The most distinctive residue at this site on the HicB-like antitoxin domain protein is a loop tyrosine, which offers a binder both an aromatic ring and a hydroxyl. Beside it lies a helical surface mixing hydrophobic and acidic side chains. The starting design was a 63-residue minibinder with two helices. Nothing here was measured: every structure and every change in binding came from computation.

Target sequence: MLSEPLAKTYPAVFQPEEGGGYFITFPDIQGAYTGINEEDISYGIAMAEEVLGIVLADYIEHEDPLPKPTPINEIKVENDSFTTFIRVNVAKYLKDTELVKKTLTIPKWADTLGKRAGMNFSVLLTEAIADKANDILHSNKSRK

Starting binder: SRIEELQKQMIALIRRIYELRGQIEWHIDNGEYEEAEELEEELERTKQELFEVRDELKEEERQ

The two are predicted to dock like this:
Amino acid sequence: MLSEPLAKTYPAVFQPEEGGGYFITFPDIQGAYTGINEEDISYGIAMAEEVLGIVLADYIEHEDPLPKPTPINEIKVENDSFTTFIRVNVAKYLKDTELVKKTLTIPKWADTLGKRAGMNFSVLLTEAIADKANDILHSNKSRK
Amino acid sequence: SRIEELQKQMIALIRRIYELRGQIEWHIDNGEYEEAEELEEELERTKQELFEVRDELKEEERQ
Repeated sequence: MLSEPLAKTYPAVFQPEEGGGYFITFPDIQGAYTGINEEDISYGIAMAEEVLGIVLADYIEHEDPLPKPTPINEIKVENDSFTTFIRVNVAKYLKDTELVKKTLTIPKWADTLGKRAGMNFSVLLTEAIADKANDILHSNKSRK
Repeated sequence: SRIEELQKQMIALIRRIYELRGQIEWHIDNGEYEEAEELEEELERTKQELFEVRDELKEEERQ
């Protein structure tokens, strides 16, 4: 997993609704709305992260500039509304995160050791590619 | 109002997407990649619907 190359943070507004729950908006991001019927703030934050990640990924995939976040101190809220920061790793929402199957053969000692260590082989392979592919691609082009 | 209808649709779609991503993650963790792939297809259709709703919402807000 990449170290957070596309971590983004935006202020969100949680507006209490009649009957419970919250309507959740992002002042800087047009059309990014969500909400919860429950009083569970943790669930509300999860929903806010979801819509933020999806919409920001759309900006990036269309090569649109990301909106600048408004300083949270400058956001005026009314009634019992409050603001909070929502942070998301946008990379998790990009189209190229779809899964593919790979069939691989590894030595038995590696299989045994990895299982004993509790490793998830798919995650390990993905992380190794993320870590090393850029150096390989650029090394072949320019260093020699 | 039309805006309120679209907002409610958006809320429902985001909740569904969240649920789908959790189910996909669970299947991947259990090595059930075919099941995850089927849910990924539904996820993509649901995301397409979300963007259609968002586009309509943005148009309504311009007026």

Each variant was compared with the template, meaning the best design up to that point.

## Variant 1: I17A

The I17A change was predicted to help binding. Ile17, on the binder's first helix, had rested against the target's Glu50 and Ile54, whereas alanine only grazed them. A gain from less contact suggests that the branched side chain was crowding this spot. This variant became the template.

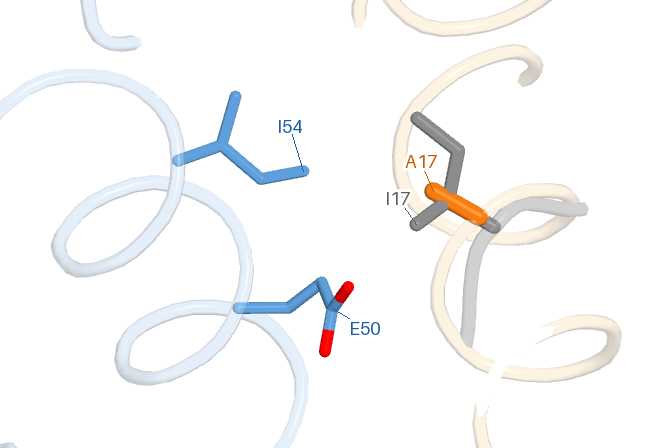
I17A beside target Glu50 and Ile54, with the old side chain in gray, the new one in orange and target residues in blue. In every panel, a dashed line is a polar contact in that particular model; the discussion ignores those that don't recur across predictions.

## Variant 2: R54T

Introduced into the template, R54T produced a large predicted loss in binding. From the second helix, the binder's Arg54 had hydrogen-bonded to the target's Gln30 backbone and Tyr59 while lying against Gly31 and Val55. Threonine kept only the Gly31 contact, presumably being too short to reach either hydrogen-bond partner.

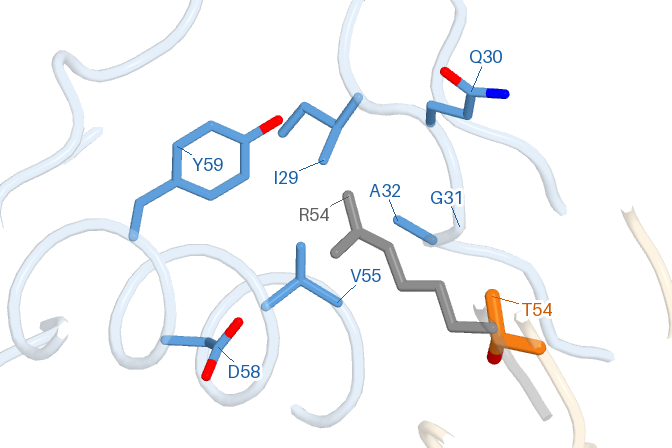
R54T with target Gln30, Gly31, Val55 and Tyr59.

## Variant 3: M10L

With M10L, the complex was expected to form less readily. Both methionine and leucine at this first-helix position touched the target's Tyr33, but the binder's Ile14 lost its contact with target Thr34. Leucine's branching may have fitted less comfortably than the flexible methionine chain, disturbing the packing a turn away.

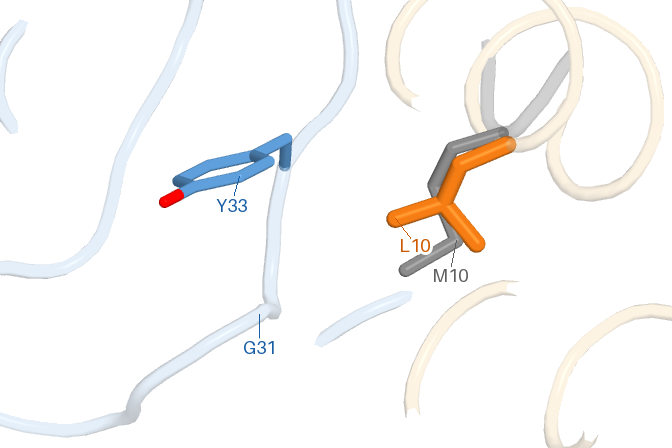
M10L next to target Gly31 and Tyr33.

## Variant 4: F51N

The F51N mutation badly hurt predicted binding. Phe51, on the binder's second helix, had covered the target's Ile54 and Asp58. The asparagine variant could not be placed reliably, so its contacts are unknown, but a small polar amide would probably be a poor cover for isoleucine.

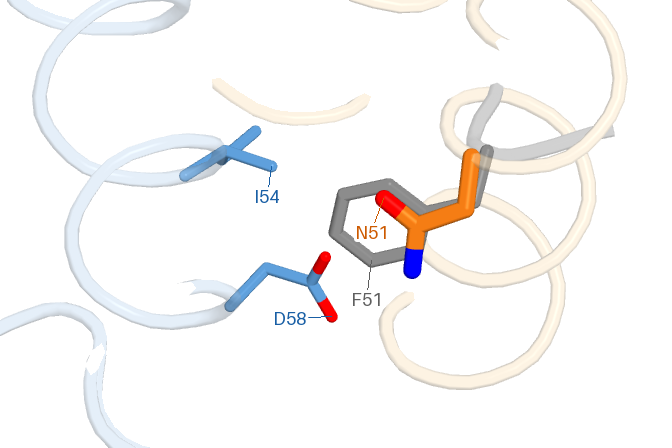
F51N overlaid on the template's pose, near target Ile54 and Asp58.

## Variant 5: K58I

Putting K58I into the template produced no net change in computed binding. Lysine and isoleucine on the binder's second helix both leaned on the target's Gln30, which suggests that this contact did not need a positive charge. The template kept Lys58.

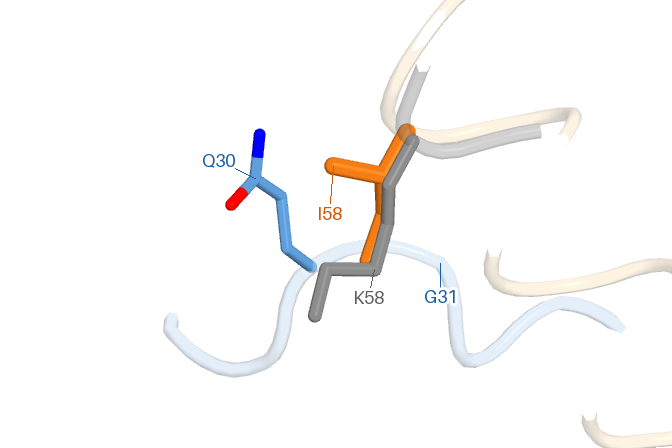
K58I beside target Gln30 and Gly31.

## Variant 6: T46V, K47R and R54T

With T46V, K47R and R54T together, the complex was predicted to form far less readily. All three sat on the binder's second helix. Position 46 had no consistent target contact before or after. Lys47 had only brushed the target's Ile54 and Tyr93, while Arg47 made a salt bridge with the target's Glu61.

Thr54 again lacked the arginine's hydrogen bonds. Since R54T had been very damaging alone, it could account for this loss, and the new salt bridge did not rescue the combination.

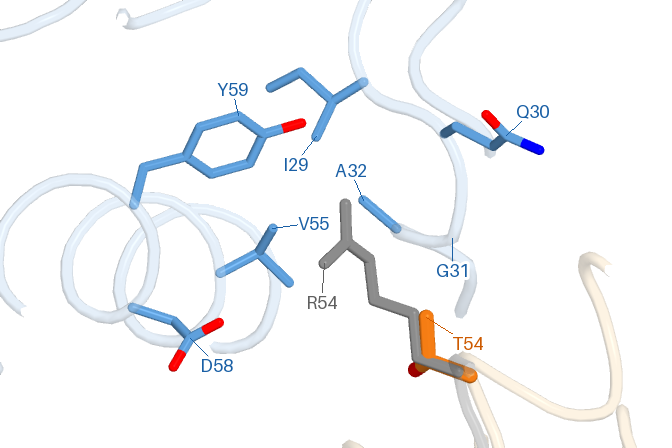
R54T in the triple variant, with target Gln30, Gly31, Val55 and Tyr59.

## Variant 7: L50P

The L50P change sharply weakened modelled binding. The binder's Leu50 had sat against the target's Ile54, and the proline variant had no dependable pose. Proline lacks the backbone NH needed for helical hydrogen bonding, so it may have distorted the second helix as well as removing a hydrophobic contact.

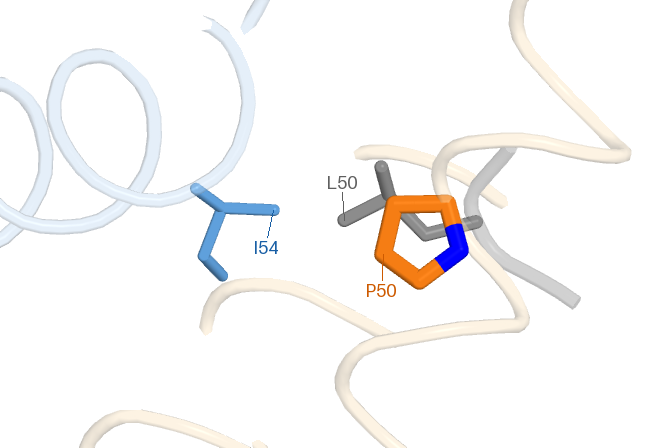
L50P near target Ile54.

## Variant 8: R21A

In the template, R21A caused a large drop in predicted binding. Arg21, on the binder's first helix, had formed a salt bridge with the target's Glu50 and lain against Tyr93. Alanine can supply neither the charge nor the reach, which likely explains why no convincing complex emerged.

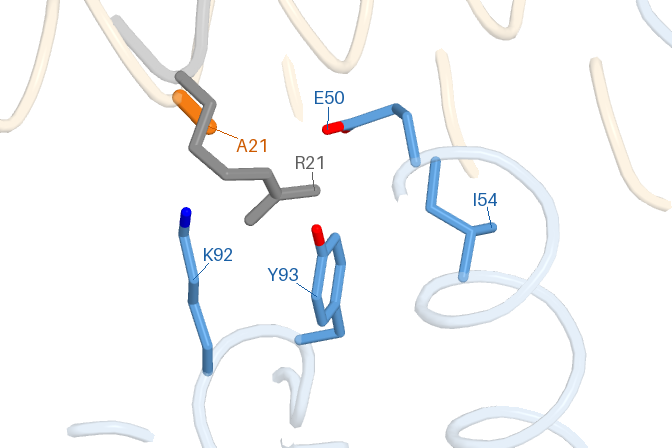
R21A overlaid on the template's pose, with target Glu50, Ile54, Lys92 and Tyr93.

## Variant 9: F51M

After F51M, the complex was expected to form about as readily as before. The binder's Met51 kept the contact with target Asp58 and traded Ile54 for Val55. Meanwhile, binder Lys47 settled against target Ile54 and hydrogen-bonded to the Tyr93 backbone, and binder Met10 reached target Gly31. Taken with F51N, this suggests that position 51 needed hydrophobic bulk but no aromatic ring. The template was unchanged.

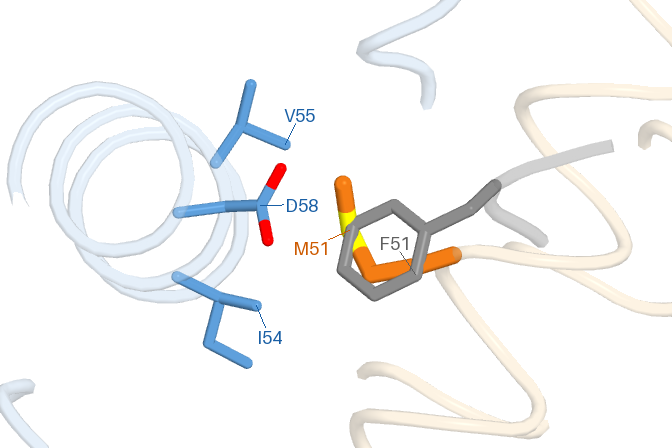
F51M with target Ile54, Val55 and Asp58.

## Variant 10: M10S

The M10S mutation hurt binding in the prediction. The binder's Ser10 hydrogen-bonded to the backbone of target Tyr33 but gave up methionine's packing against that residue. Binder Lys47 also gained a contact with target Ile54. As leucine had fallen short too, the position seemed to suit a long, unbranched, nonpolar side chain.

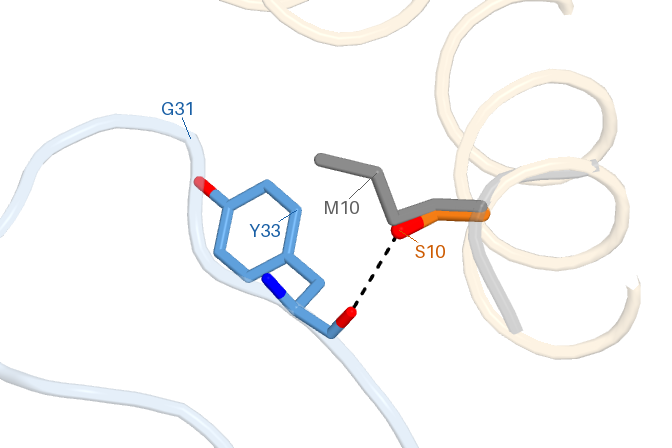
M10S next to target Gly31 and Tyr33.

## Variant 11: A17V

Adding A17V to the template produced a loss in computed binding. Valine restored fuller contact with the target's Glu50 and Ile54, while the binder's Arg15 lost its hydrogen bond to target Tyr43. Both isoleucine and valine had now trailed alanine. They may have been too bulky here, and their beta branching also suits a helix less well.

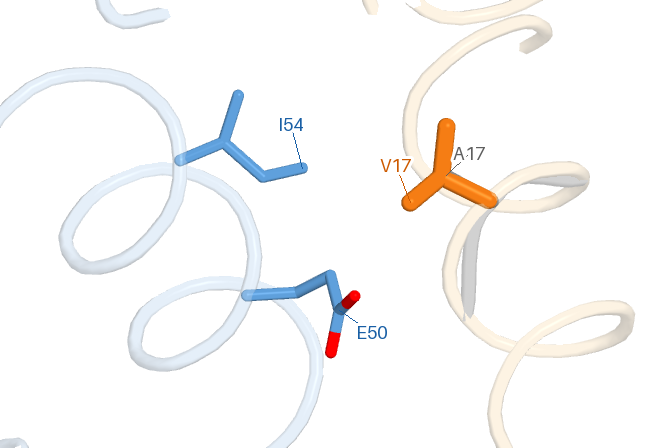
A17V near target Glu50 and Ile54, with the template overlaid on the variant's pose.

## Variant 12: Y18F, E25R and L57R

Once the binder carried Y18F, E25R and L57R, the complex was predicted to form much less readily. On the first helix, Tyr18 had nestled among the target's Tyr43, Ala46, Met47 and Glu50, and Glu25 had made a salt bridge with target Lys92. On the second, Leu57 had touched target Tyr33.

The mutations removed a hydroxyl, turned an attractive charge into a potentially repulsive one and put a charge at a hydrophobic contact. With no reliable pose and no single mutants, the blame could not be assigned.

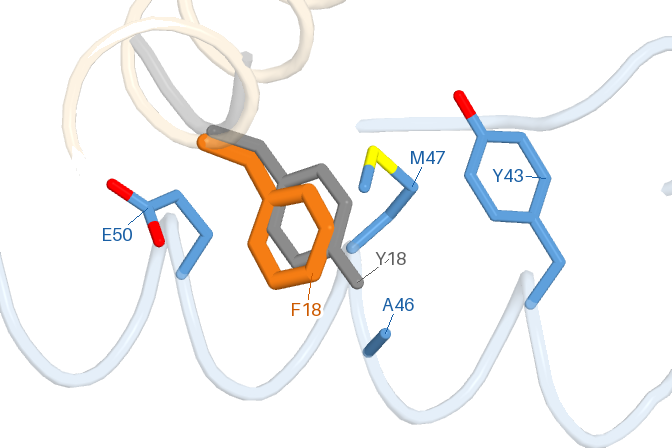
Y18F in the triple variant, overlaid on the template's pose with target Tyr43, Ala46, Met47 and Glu50.

## Variant 13: Q7I, R15E and F51L

Together, Q7I, R15E and F51L helped predicted binding. On the binder's first helix, Ile7 kept glutamine's contact with target Phe23, a plausible hydrophobic match, but lost Tyr33. Arg15 had made a salt bridge with target Glu38 and a hydrogen bond to Tyr43, whereas Glu15 only skimmed Gly35, Tyr43 and Met47. Leu51 covered target Ile54 and Asp58, as phenylalanine had.

Binder Met10 and Lys47 gained the same contacts as with F51M, and binder Ile11 lost target Phe23. The contacts did not clearly explain the gain, and no mutation could be credited individually. All three were carried into the new template.

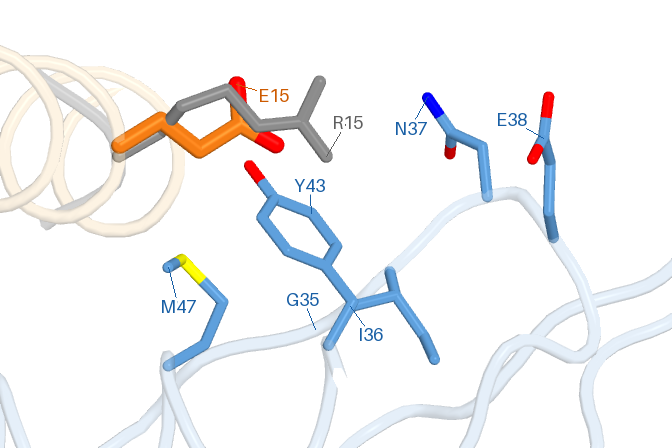
R15E in the triple variant, with target Gly35, Glu38, Tyr43 and Met47.

## Variant 14: I14V

Introduced into this template, I14V produced a gain in modelled binding. On the binder's first helix, valine touched the same target residues as isoleucine: Thr34, Met47, Glu50 and Val51. The only new interaction, binder Glu40 approaching target Asp96, paired like charges, so the contacts did not explain the improvement. The smaller side chain may simply have fitted better. Val14 was carried forward.

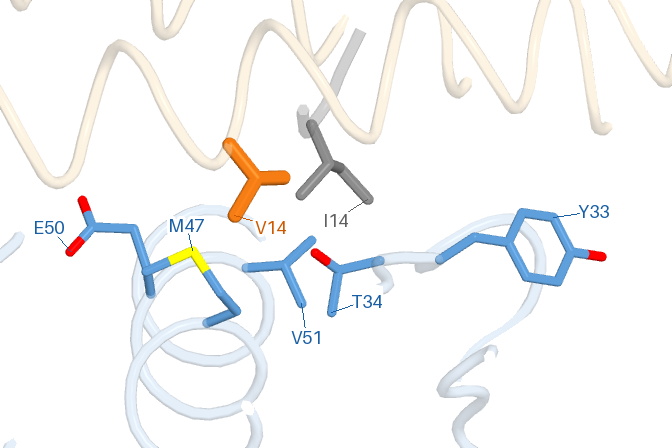
I14V among target Thr34, Met47, Glu50 and Val51.

## Variant 15: E37R

With E37R, the complex was expected to form about as readily as the template's. Neither side chain at this position on the binder's second helix held a lasting contact with the target, which probably explains why reversing the charge mattered so little. Glu37 stayed.

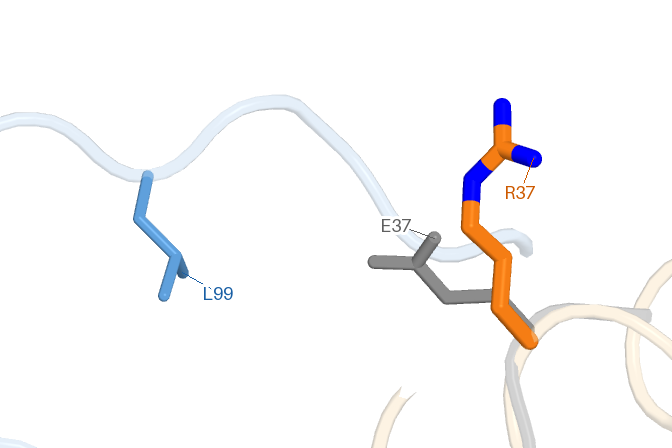
E37R with target Leu99.

## Variant 16: E61M

The E61M change severely hurt predicted binding. Near the end of the binder's second helix, Glu61 had both hydrogen-bonded to the target's Tyr33 and rested against it. The methionine variant gave no trustworthy pose. Methionine has similar reach but no carboxylate, which points to the hydrogen bond as the important loss.

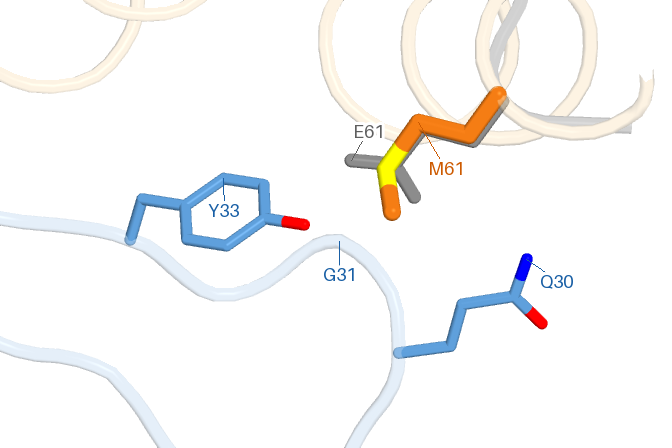
E61M overlaid on the template's pose, with target Gln30, Gly31 and Tyr33.

## The final design

The best design was variant 14, carrying Q7I, I14V, R15E, I17A and F51L. It was predicted to bind far better than the starting design, with a confidently modelled interface. In that final model, binder Glu15 hydrogen-bonded to target Tyr43, and binder Ile7 touched Tyr33 as well as Phe23.

Final binder: SRIEELIKQMIALVERAYELRGQIEWHIDNGEYEEAEELEEELERTKQELLEVRDELKEEERQ

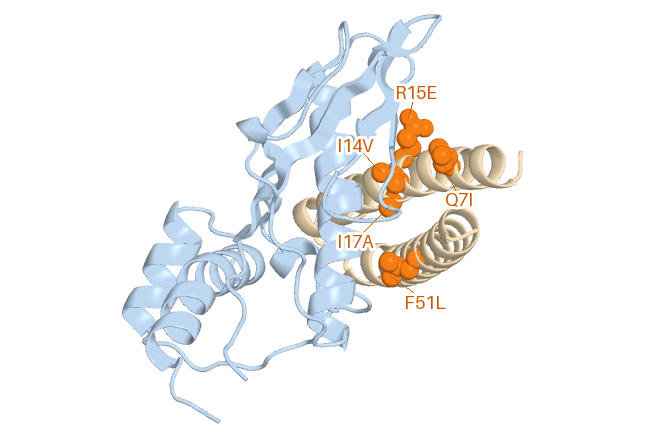
The final complex, with the target in pale blue, the binder in pale orange and side chains that differ from the start as orange spheres.

## What this target wants

The predictions favored three polar anchors on the binder: Arg21 pairing with target Glu50, Arg54 reaching the target's Gln30 backbone and Tyr59, and Glu61 hydrogen-bonding to target Tyr33. Between them, they favored hydrophobic side chains of the right size: methionine at 10, valine at 14, alanine at 17, leucine at 50, and leucine, methionine or phenylalanine at 51. Binder Ile7, Ile11, Glu15, Tyr18 and Leu57 also lined the interface, though none was tested alone, while positions 37 and 58 tolerated the substitutions tried.

The changes to avoid, by these predictions, were shortening the anchoring arginines, removing the carboxylate at 61, branched bulk at 10 or 17, small polar residues at 10 or 51, and proline at 50.